# Fitting a minibinder to a YutD family protein

The surface this binder covers, on a YutD family protein from Paenibacillus, is assembled from helices, strands and loops. It mixes arginines and lysines with acidic groups, tyrosines and a small hydrophobic patch.

Target sequence: MIQIGGRTYELIQNYKNAWDAEAFKQRYSEVLDRYDYILGDWGYEKLRLKGFLRDNHPKANRDTAFSGITDYINEYCNFGCAYFVLQKTKDARDNKEHKEPREQKGSSKASASPSPENASEQL

The binder has 86 residues and meets that surface with its third and fourth helices.

Starting binder sequence: GKSIRELAQEIIDIFRKNFPNDPEAQRIIERLERVRDGGPYYARYAMYDGERFLQDKAADGKLPSSKIAQIIMNKLDELMDLALNQ

Predicted starting complex, target first:
């Protein structure tokens, strides 16, 4: 679990041990907040970051959708360069000032329910 | 909405104002001028290079503001959307 800028990410790919938490924190900026995925690559002098949208995003297209990530890597990264992929898993910024997300609502008595209780904020 | 020509010019103006002596910014401007004047053929390169440039500036602490970066990113996304609809 990686938290930065009020976002939570999961490392879902780590080719050639590319992941470096310090380098990522140094290169991260809120320019990336709009994306669902972040690709980091070491094909050049320093870590580069590129955002991708999930494929069903209204603004996704061939060059911004996650399904295009392999083509991007093949065309814009040095062959065989190390890279990693992060996926945004939870948006900590969408946790408002703790208005009692489901588990604090008085209705969840047993609270043994597993829940991405956030379904309403899903869509 | 804005035309590709109008949007490319807006992005060019923002780059010139905020990065006036940066050689990489000038290269991005030149690509945007080709998109503005000759249509969308290289819009994806302008978008990718522009995004990477902004990320590098932000990481190096050389970005004028995060708001400027957000404005540019939004406009680059919109430019790419328009180019794909050509």
């Amino acid at each position: 679990m990686i938290q930065i800028g009020g976002r939570t990410y999961e490392l879902i790919q780590n080719y050639k041990n590319a992941w470096d938490a310090e380098a990522f924190k140094q290169r991260y900026s809120e320019v990336l907040d709009r994306y669902d995925y972040i690709l980091g690559d070491w094909g050049y002098e320093k870590l580069r970051l590129k955002g991708f949208l999930r494929d069903n995003h209204p603004k996704a297209n061939r060059d911004t959708a996650f399904s295009g990530i392999t083509d991007y890597i093949n065309e814009y990264c040095n062959f065989g360069c190390a890279y990693f992929v992060l996926q945004k898993t939870k948006d900590a910024r969408d946790n408002k000032e703790h208005k009692e997300p489901r588990e604090q609502k008085g209705s969840s008595k047993a609270s043994a329910s597993p829940s991405p209780e956030n379904a309403s904020e899903q869509l | 909405g804005k035309s590709i020509r109008e949007l490319a010019q807006e992005i060019i103006d923002i780059f010139r104002k905020n990065f006036p002596n940066d050689p990489e910014a000038q290269r991005i401007i030149e690509r945007l001028e080709r998109v503005r004047d000759g249509g969308p053929y290289y819009a994806r390169y302008a978008m990718y290079d522009g995004e990477r440039f902004l990320q590098d500036k932000a990481a190096d602490g050389k970005l004028p503001s995060s708001k400027i970066a957000q404005i540019i990113m939004n406009k680059l996304d919109e430019l790419m959307d328009l180019a794909l609809n050509q």

Structures and outcomes here are computed rather than measured, with each effect drawn from a comparison of predicted interfaces. Every round makes substitutions in the binder and is judged against the baseline, the best design so far.

## Round 1: Asp56Gln

Binder Asp56, on helix 3, forms a salt bridge with target Arg27. What happens with a neutral glutamine?

Prediction: The modelled interaction gets weaker. No reliable pose emerges, but losing the charge that pairs with the arginine is a likely cause.

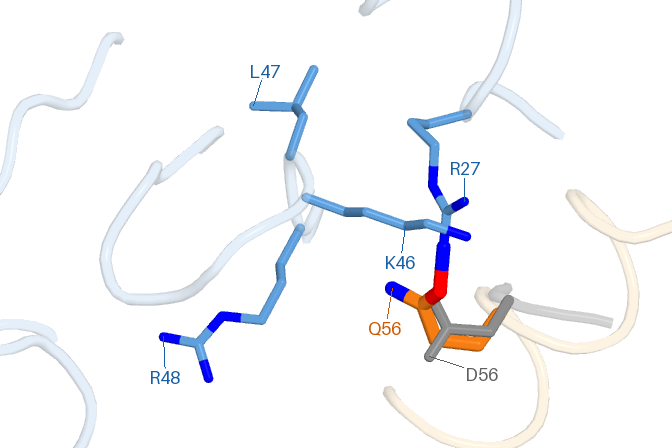
Asp56Gln near target Arg27 and Arg48, with the old side chain gray, the new one orange and target residues blue. Only one of the repeated predictions is pictured each time, with dashes for its possible hydrogen bonds; a bond that most other predictions lack is treated as absent in the text.

## Round 2: Ser66Gln + Leu84Phe

On binder helix 4, Ser66 rests against target Glu30, and Leu84 against target Asn61. How do larger side chains fare?

Prediction: The pair underperforms in silico, and its placement is uncertain. Either side chain might crowd its polar neighbour; their effects cannot be separated.

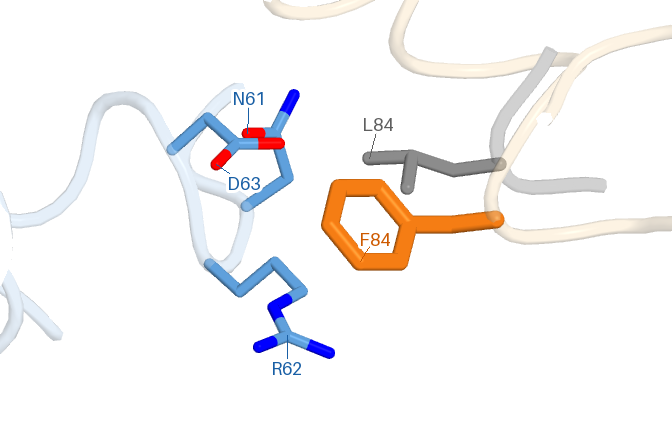
Leu84Phe beside target Asn61, Arg62 and Asp63.

## Round 3: Gln55Glu + Met80Phe

Binder Gln55, on helix 3, lies against target Val31 and Leu32, while Met80, on helix 4, grazes target Asn61 and Asp63. What do an acid and an aromatic ring do here?

Prediction: Predicted affinity falls, with no dependable pose. Placing a charge against hydrophobic residues may be costly, though the phenylalanine could also be responsible.

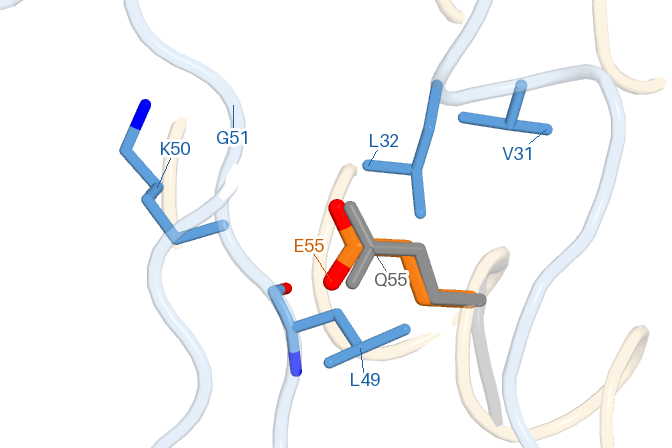
Gln55Glu, overlaid on the earlier design's pose, near target Val31, Leu32 and Lys50.

## Round 4: Ala59Met

Binder Ala59, on helix 3, touches target Arg27. Does a longer nonpolar side chain matter?

Prediction: Modelled binding is about the same, so alanine stays. Methionine keeps that contact and finds no new partner. Elsewhere, binder Tyr48 loses a hydrogen bond to target Asp63, and binder Asp81 its salt bridge with target Lys59.

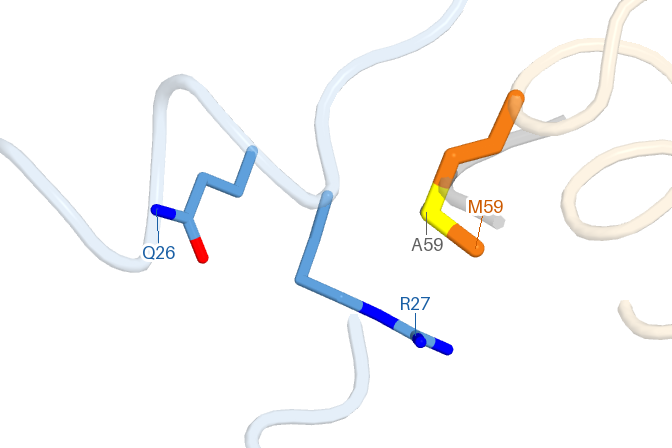
Ala59Met beside target Gln26 and Arg27.

## Round 5: Arg52Tyr + Gln55Asn

On helix 3, binder Arg52 lies against the similarly charged target Arg48, and binder Gln55 meets target Val31 and Leu32. What follows from a tyrosine and a shorter amide?

Prediction: This design is predicted to bind far more tightly and becomes the baseline.

Binder Tyr52 nestles against target Arg48, Leu49, Lys50 and Tyr72, hydrogen bonding to the last. Binder Asn55 keeps the hydrophobic contacts and adds hydrogen bonds to target Ser29 and the backbone of target Arg27. The ring probably replaces repulsion with packing, while the shorter amide seems better placed for its partners. Neither substitution is tested alone, so the gain belongs to the pair.

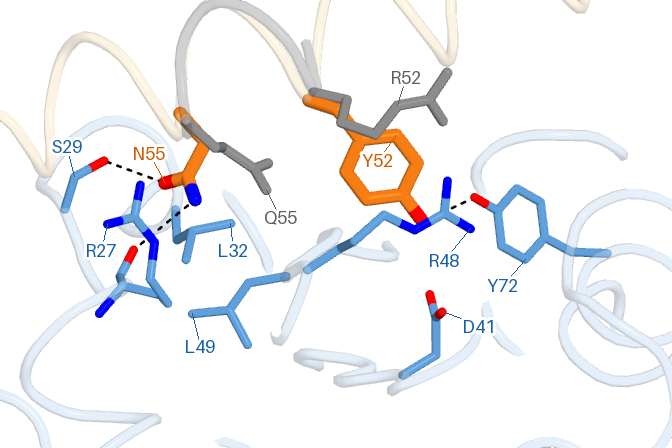
Arg52Tyr + Gln55Asn among target Arg27, Ser29, Leu32, Arg48, Leu49 and Tyr72.

## Round 6: Met73Leu

Binder Met73, on helix 4, contacts target Val31, Arg34 and Tyr35. How does a branched leucine compare?

Prediction: Leucine outperforms methionine in silico and is carried forward. It retains only the contact with target Arg34, which also gains a hydrogen bond from binder Gln70. The shorter side chain may let the helix settle better around that arginine.

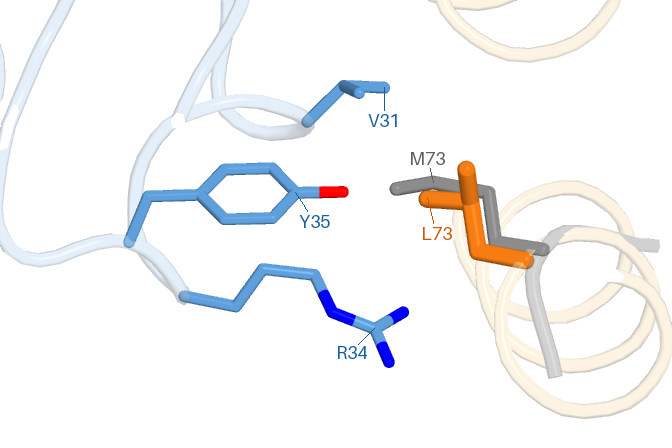
Met73Leu with target Val31, Arg34 and Tyr35.

## Round 7: Ala58Lys

Binder Ala58, on helix 3, only brushes target Ser29, Glu30 and Val31. What does a long, positive side chain do there?

Prediction: Predicted affinity falls sharply, and the binder cannot be placed with confidence. Despite the nearby glutamate, there may be too little room for lysine.

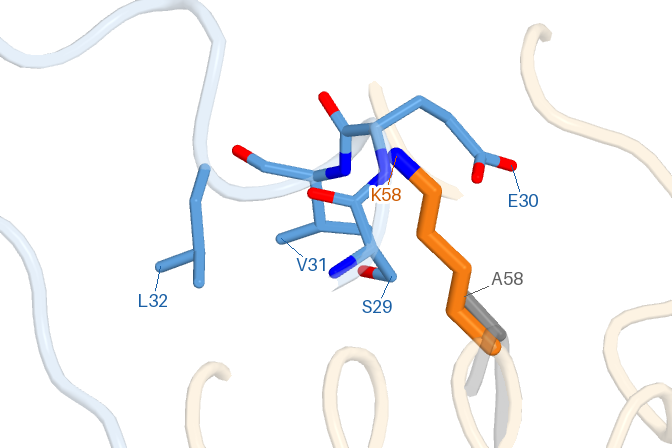
Ala58Lys, overlaid on the earlier design's pose, beside target Ser29, Glu30, Val31 and Leu32.

## Round 8: Leu54Phe

Binder Leu54, on helix 3, makes glancing contact with target Val31. What if it becomes a larger hydrophobic residue?

Prediction: The modelled interaction gets much weaker. There is no trustworthy pose to explain why, though a rigid ring might disturb the binder's own helix packing.

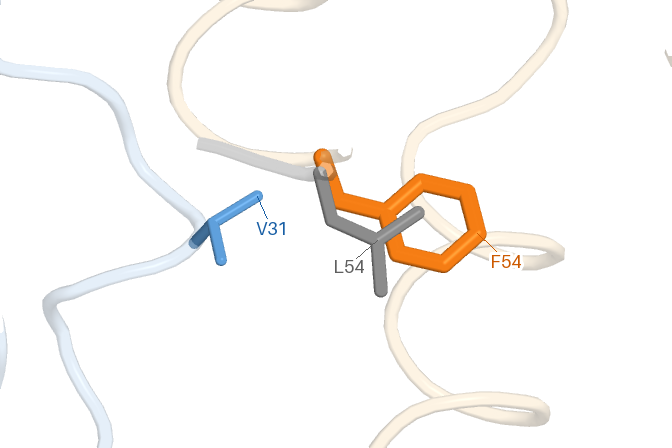
Leu54Phe near target Val31.

## Round 9: Ala59Glu

Binder Ala59 still rests against target Arg27. How does a negative charge fare next to that arginine?

Prediction: Glutamate is predicted to weaken binding greatly, leaving the pose unresolved. Since methionine is tolerated, size alone is an unlikely cause. Repulsion from the binder's nearby Asp56 and Asp60 is more plausible.

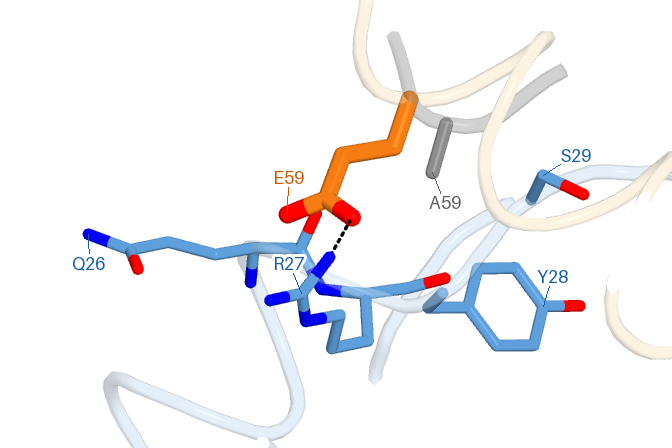
Ala59Glu with target Gln26, Arg27, Tyr28 and Ser29.

## Round 10: Asp49Leu

Binder Asp49, on helix 3, hydrogen bonds to target Tyr76. What happens with a nonpolar side chain of similar shape?

Prediction: The variant underperforms by a wide margin in silico. Leucine finds no stable target contact. Binder Arg44 gains a salt bridge with target Glu75, and binder Tyr48 a hydrogen bond to the backbone of target Asp63, but these apparently cannot make up for the lost aspartate.

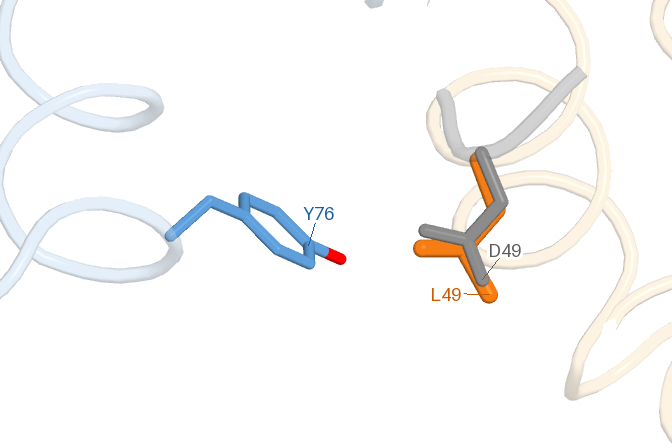
Asp49Leu beside target Tyr76.

## Round 11: Tyr48Ser

Binder Tyr48, on helix 3, sits against target Lys50, Tyr72 and Tyr76 and hydrogen bonds to target Asp63. What does a hydroxyl without the ring do?

Prediction: The design is predicted to bind far more weakly. Serine hardly reaches the lysine and tyrosines, and the hydrogen bond disappears. The ring probably supplies both packing surface and the reach its hydroxyl needs.

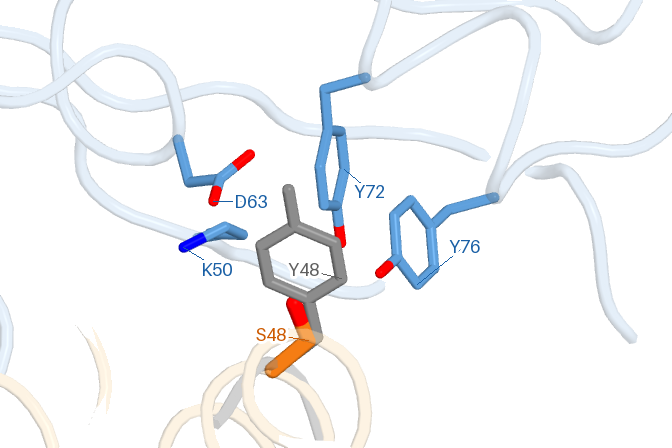
Tyr48Ser among target Lys50, Asp63, Tyr72 and Tyr76.

## Round 12: Ile4Leu

Binder Ile4, on helix 1, has no persistent contact with the target. Does moving its side-chain branch matter?

Prediction: Predicted affinity rises, and Leu4 joins the baseline. It also has no persistent target contact, so direct interactions do not explain the gain. Binder Arg44 is no longer close to the like-charged target Arg62, which might reflect a subtle shift in the binder.

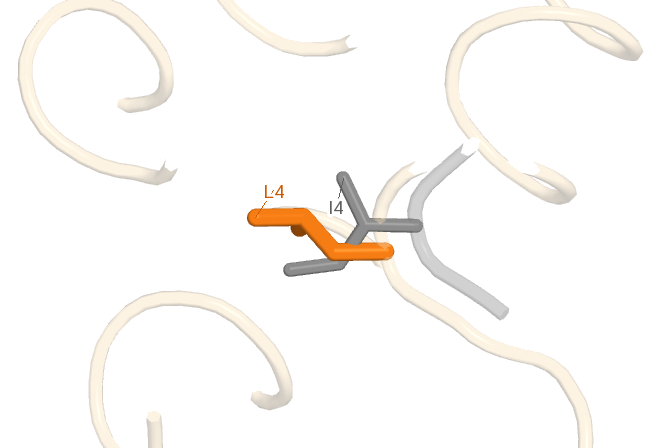
Ile4Leu, with no target residue close enough to be drawn.

## Round 13: Asp60Glu

Binder Asp60, on helix 3, forms a salt bridge with target Arg27. What happens when the same charge sits on a longer side chain?

Prediction: The substitution is predicted to weaken binding. Glutamate only skims the arginine, suggesting that this salt bridge depends on geometry as well as charge.

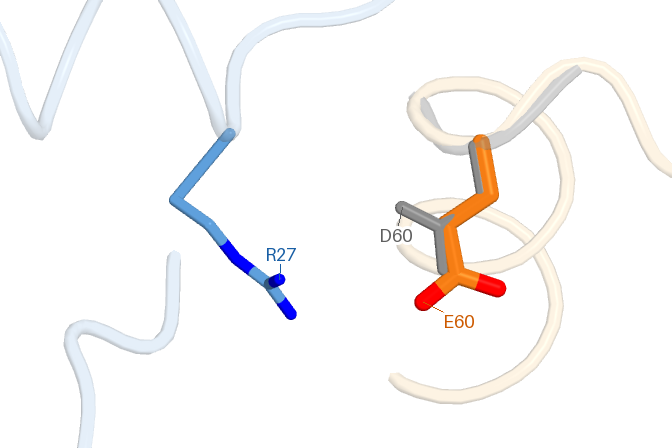
Asp60Glu beside target Arg27.

## Round 14: Asn74Asp

Binder Asn74, on helix 4, hydrogen bonds to target Arg34. How does its acidic counterpart compare?

Prediction: Computed affinity is essentially unchanged, and asparagine stays. Aspartate forms salt bridges with target Arg34 and Lys59, but the cost of pulling water away from the charges may offset them.

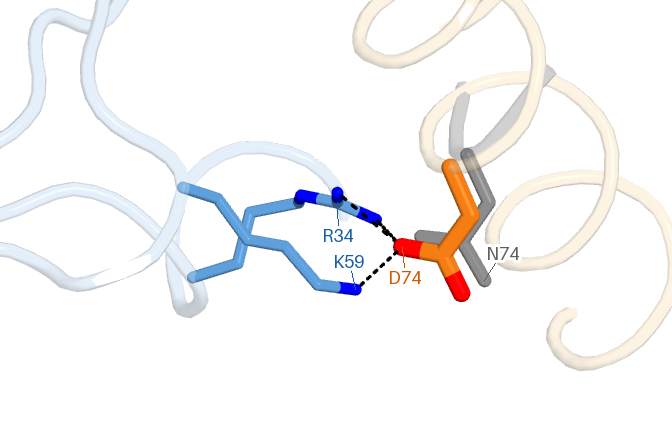
Asn74Asp with target Arg34 and Lys59.

## Round 15: Gly38Glu

Binder Gly38, on helix 2, makes no lasting target contact. What does adding an acidic side chain do?

Prediction: The variant roughly matches the baseline in silico and is not kept. Glutamate makes no lasting contact either, which probably explains the result. Binder Arg44 again approaches target Arg62, so that proximity alone seems to matter little.

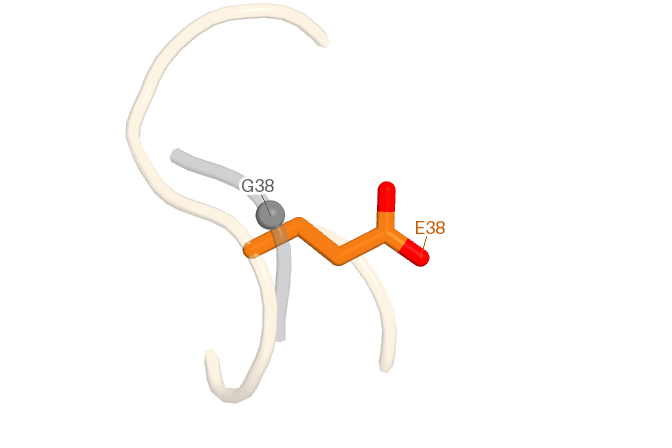
Gly38Glu, with no target residue near enough to show.

## Round 16: Met47Leu + Asn74Asp

Binder Met47, on helix 3, leans on target Asp63 and Thr64, while binder Asn74 hydrogen bonds to target Arg34. What comes of changing both?

Prediction: The modelled interaction holds about level, and the baseline stands. Binder Leu47 just grazes target Thr64, and binder Asp74 again pairs with target Arg34 and Lys59. Since Asn74Asp alone is neutral, the methionine's contacts appear dispensable here.

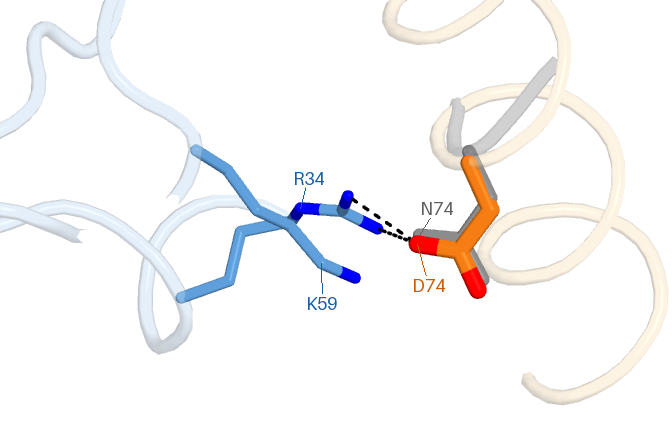
Asn74Asp in the paired variant, beside target Arg34 and Lys59.

## What this target wants from a binder

The best design carries Ile4Leu + Arg52Tyr + Gln55Asn + Met73Leu. It far outperforms the starting binder in silico, and its interface is confidently predicted.

Final binder sequence: GKSLRELAQEIIDIFRKNFPNDPEAQRIIERLERVRDGGPYYARYAMYDGEYFLNDKAADGKLPSSKIAQIILNKLDELMDLALNQ

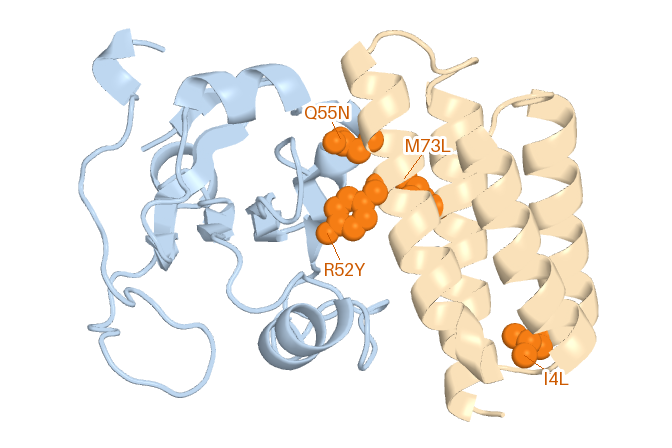
The final complex, with the target pale blue, the binder pale orange and side chains that differ from the start as orange spheres.

The predictions favor an interface centred on binder helix 3. Tyrosines at positions 48 and 52 pack against target Lys50, Tyr72 and Tyr76 while their hydroxyls form hydrogen bonds. Asparagine at 55 combines hydrogen bonding with contact to the hydrophobic patch, although the evidence for positions 52 and 55 is shared. Aspartates are preferred at 49, facing target Tyr76, and at 56 and 60, facing target Arg27.

On helix 4, the predictions favor leucine at 73, with binder Gln70, Asn74 and Asp77 offering polar partners to target Arg34. Aspartate serves about equally at 74. Salt bridges from binder Arg44 and Glu51 to target Asp63 and Lys50, respectively, are modelled but untested by substitution. Away from the interface, leucine is preferred to isoleucine at binder position 4.

The predictions argue against shrinking binder Tyr48, removing the acid at 49 or 56, lengthening it at 60, or introducing phenylalanine at 54, lysine at 58 or glutamate at 59. An opposite charge nearby on the target is not enough to justify a charged substitution: side-chain length and the binder's own neighbouring residues appear to matter too.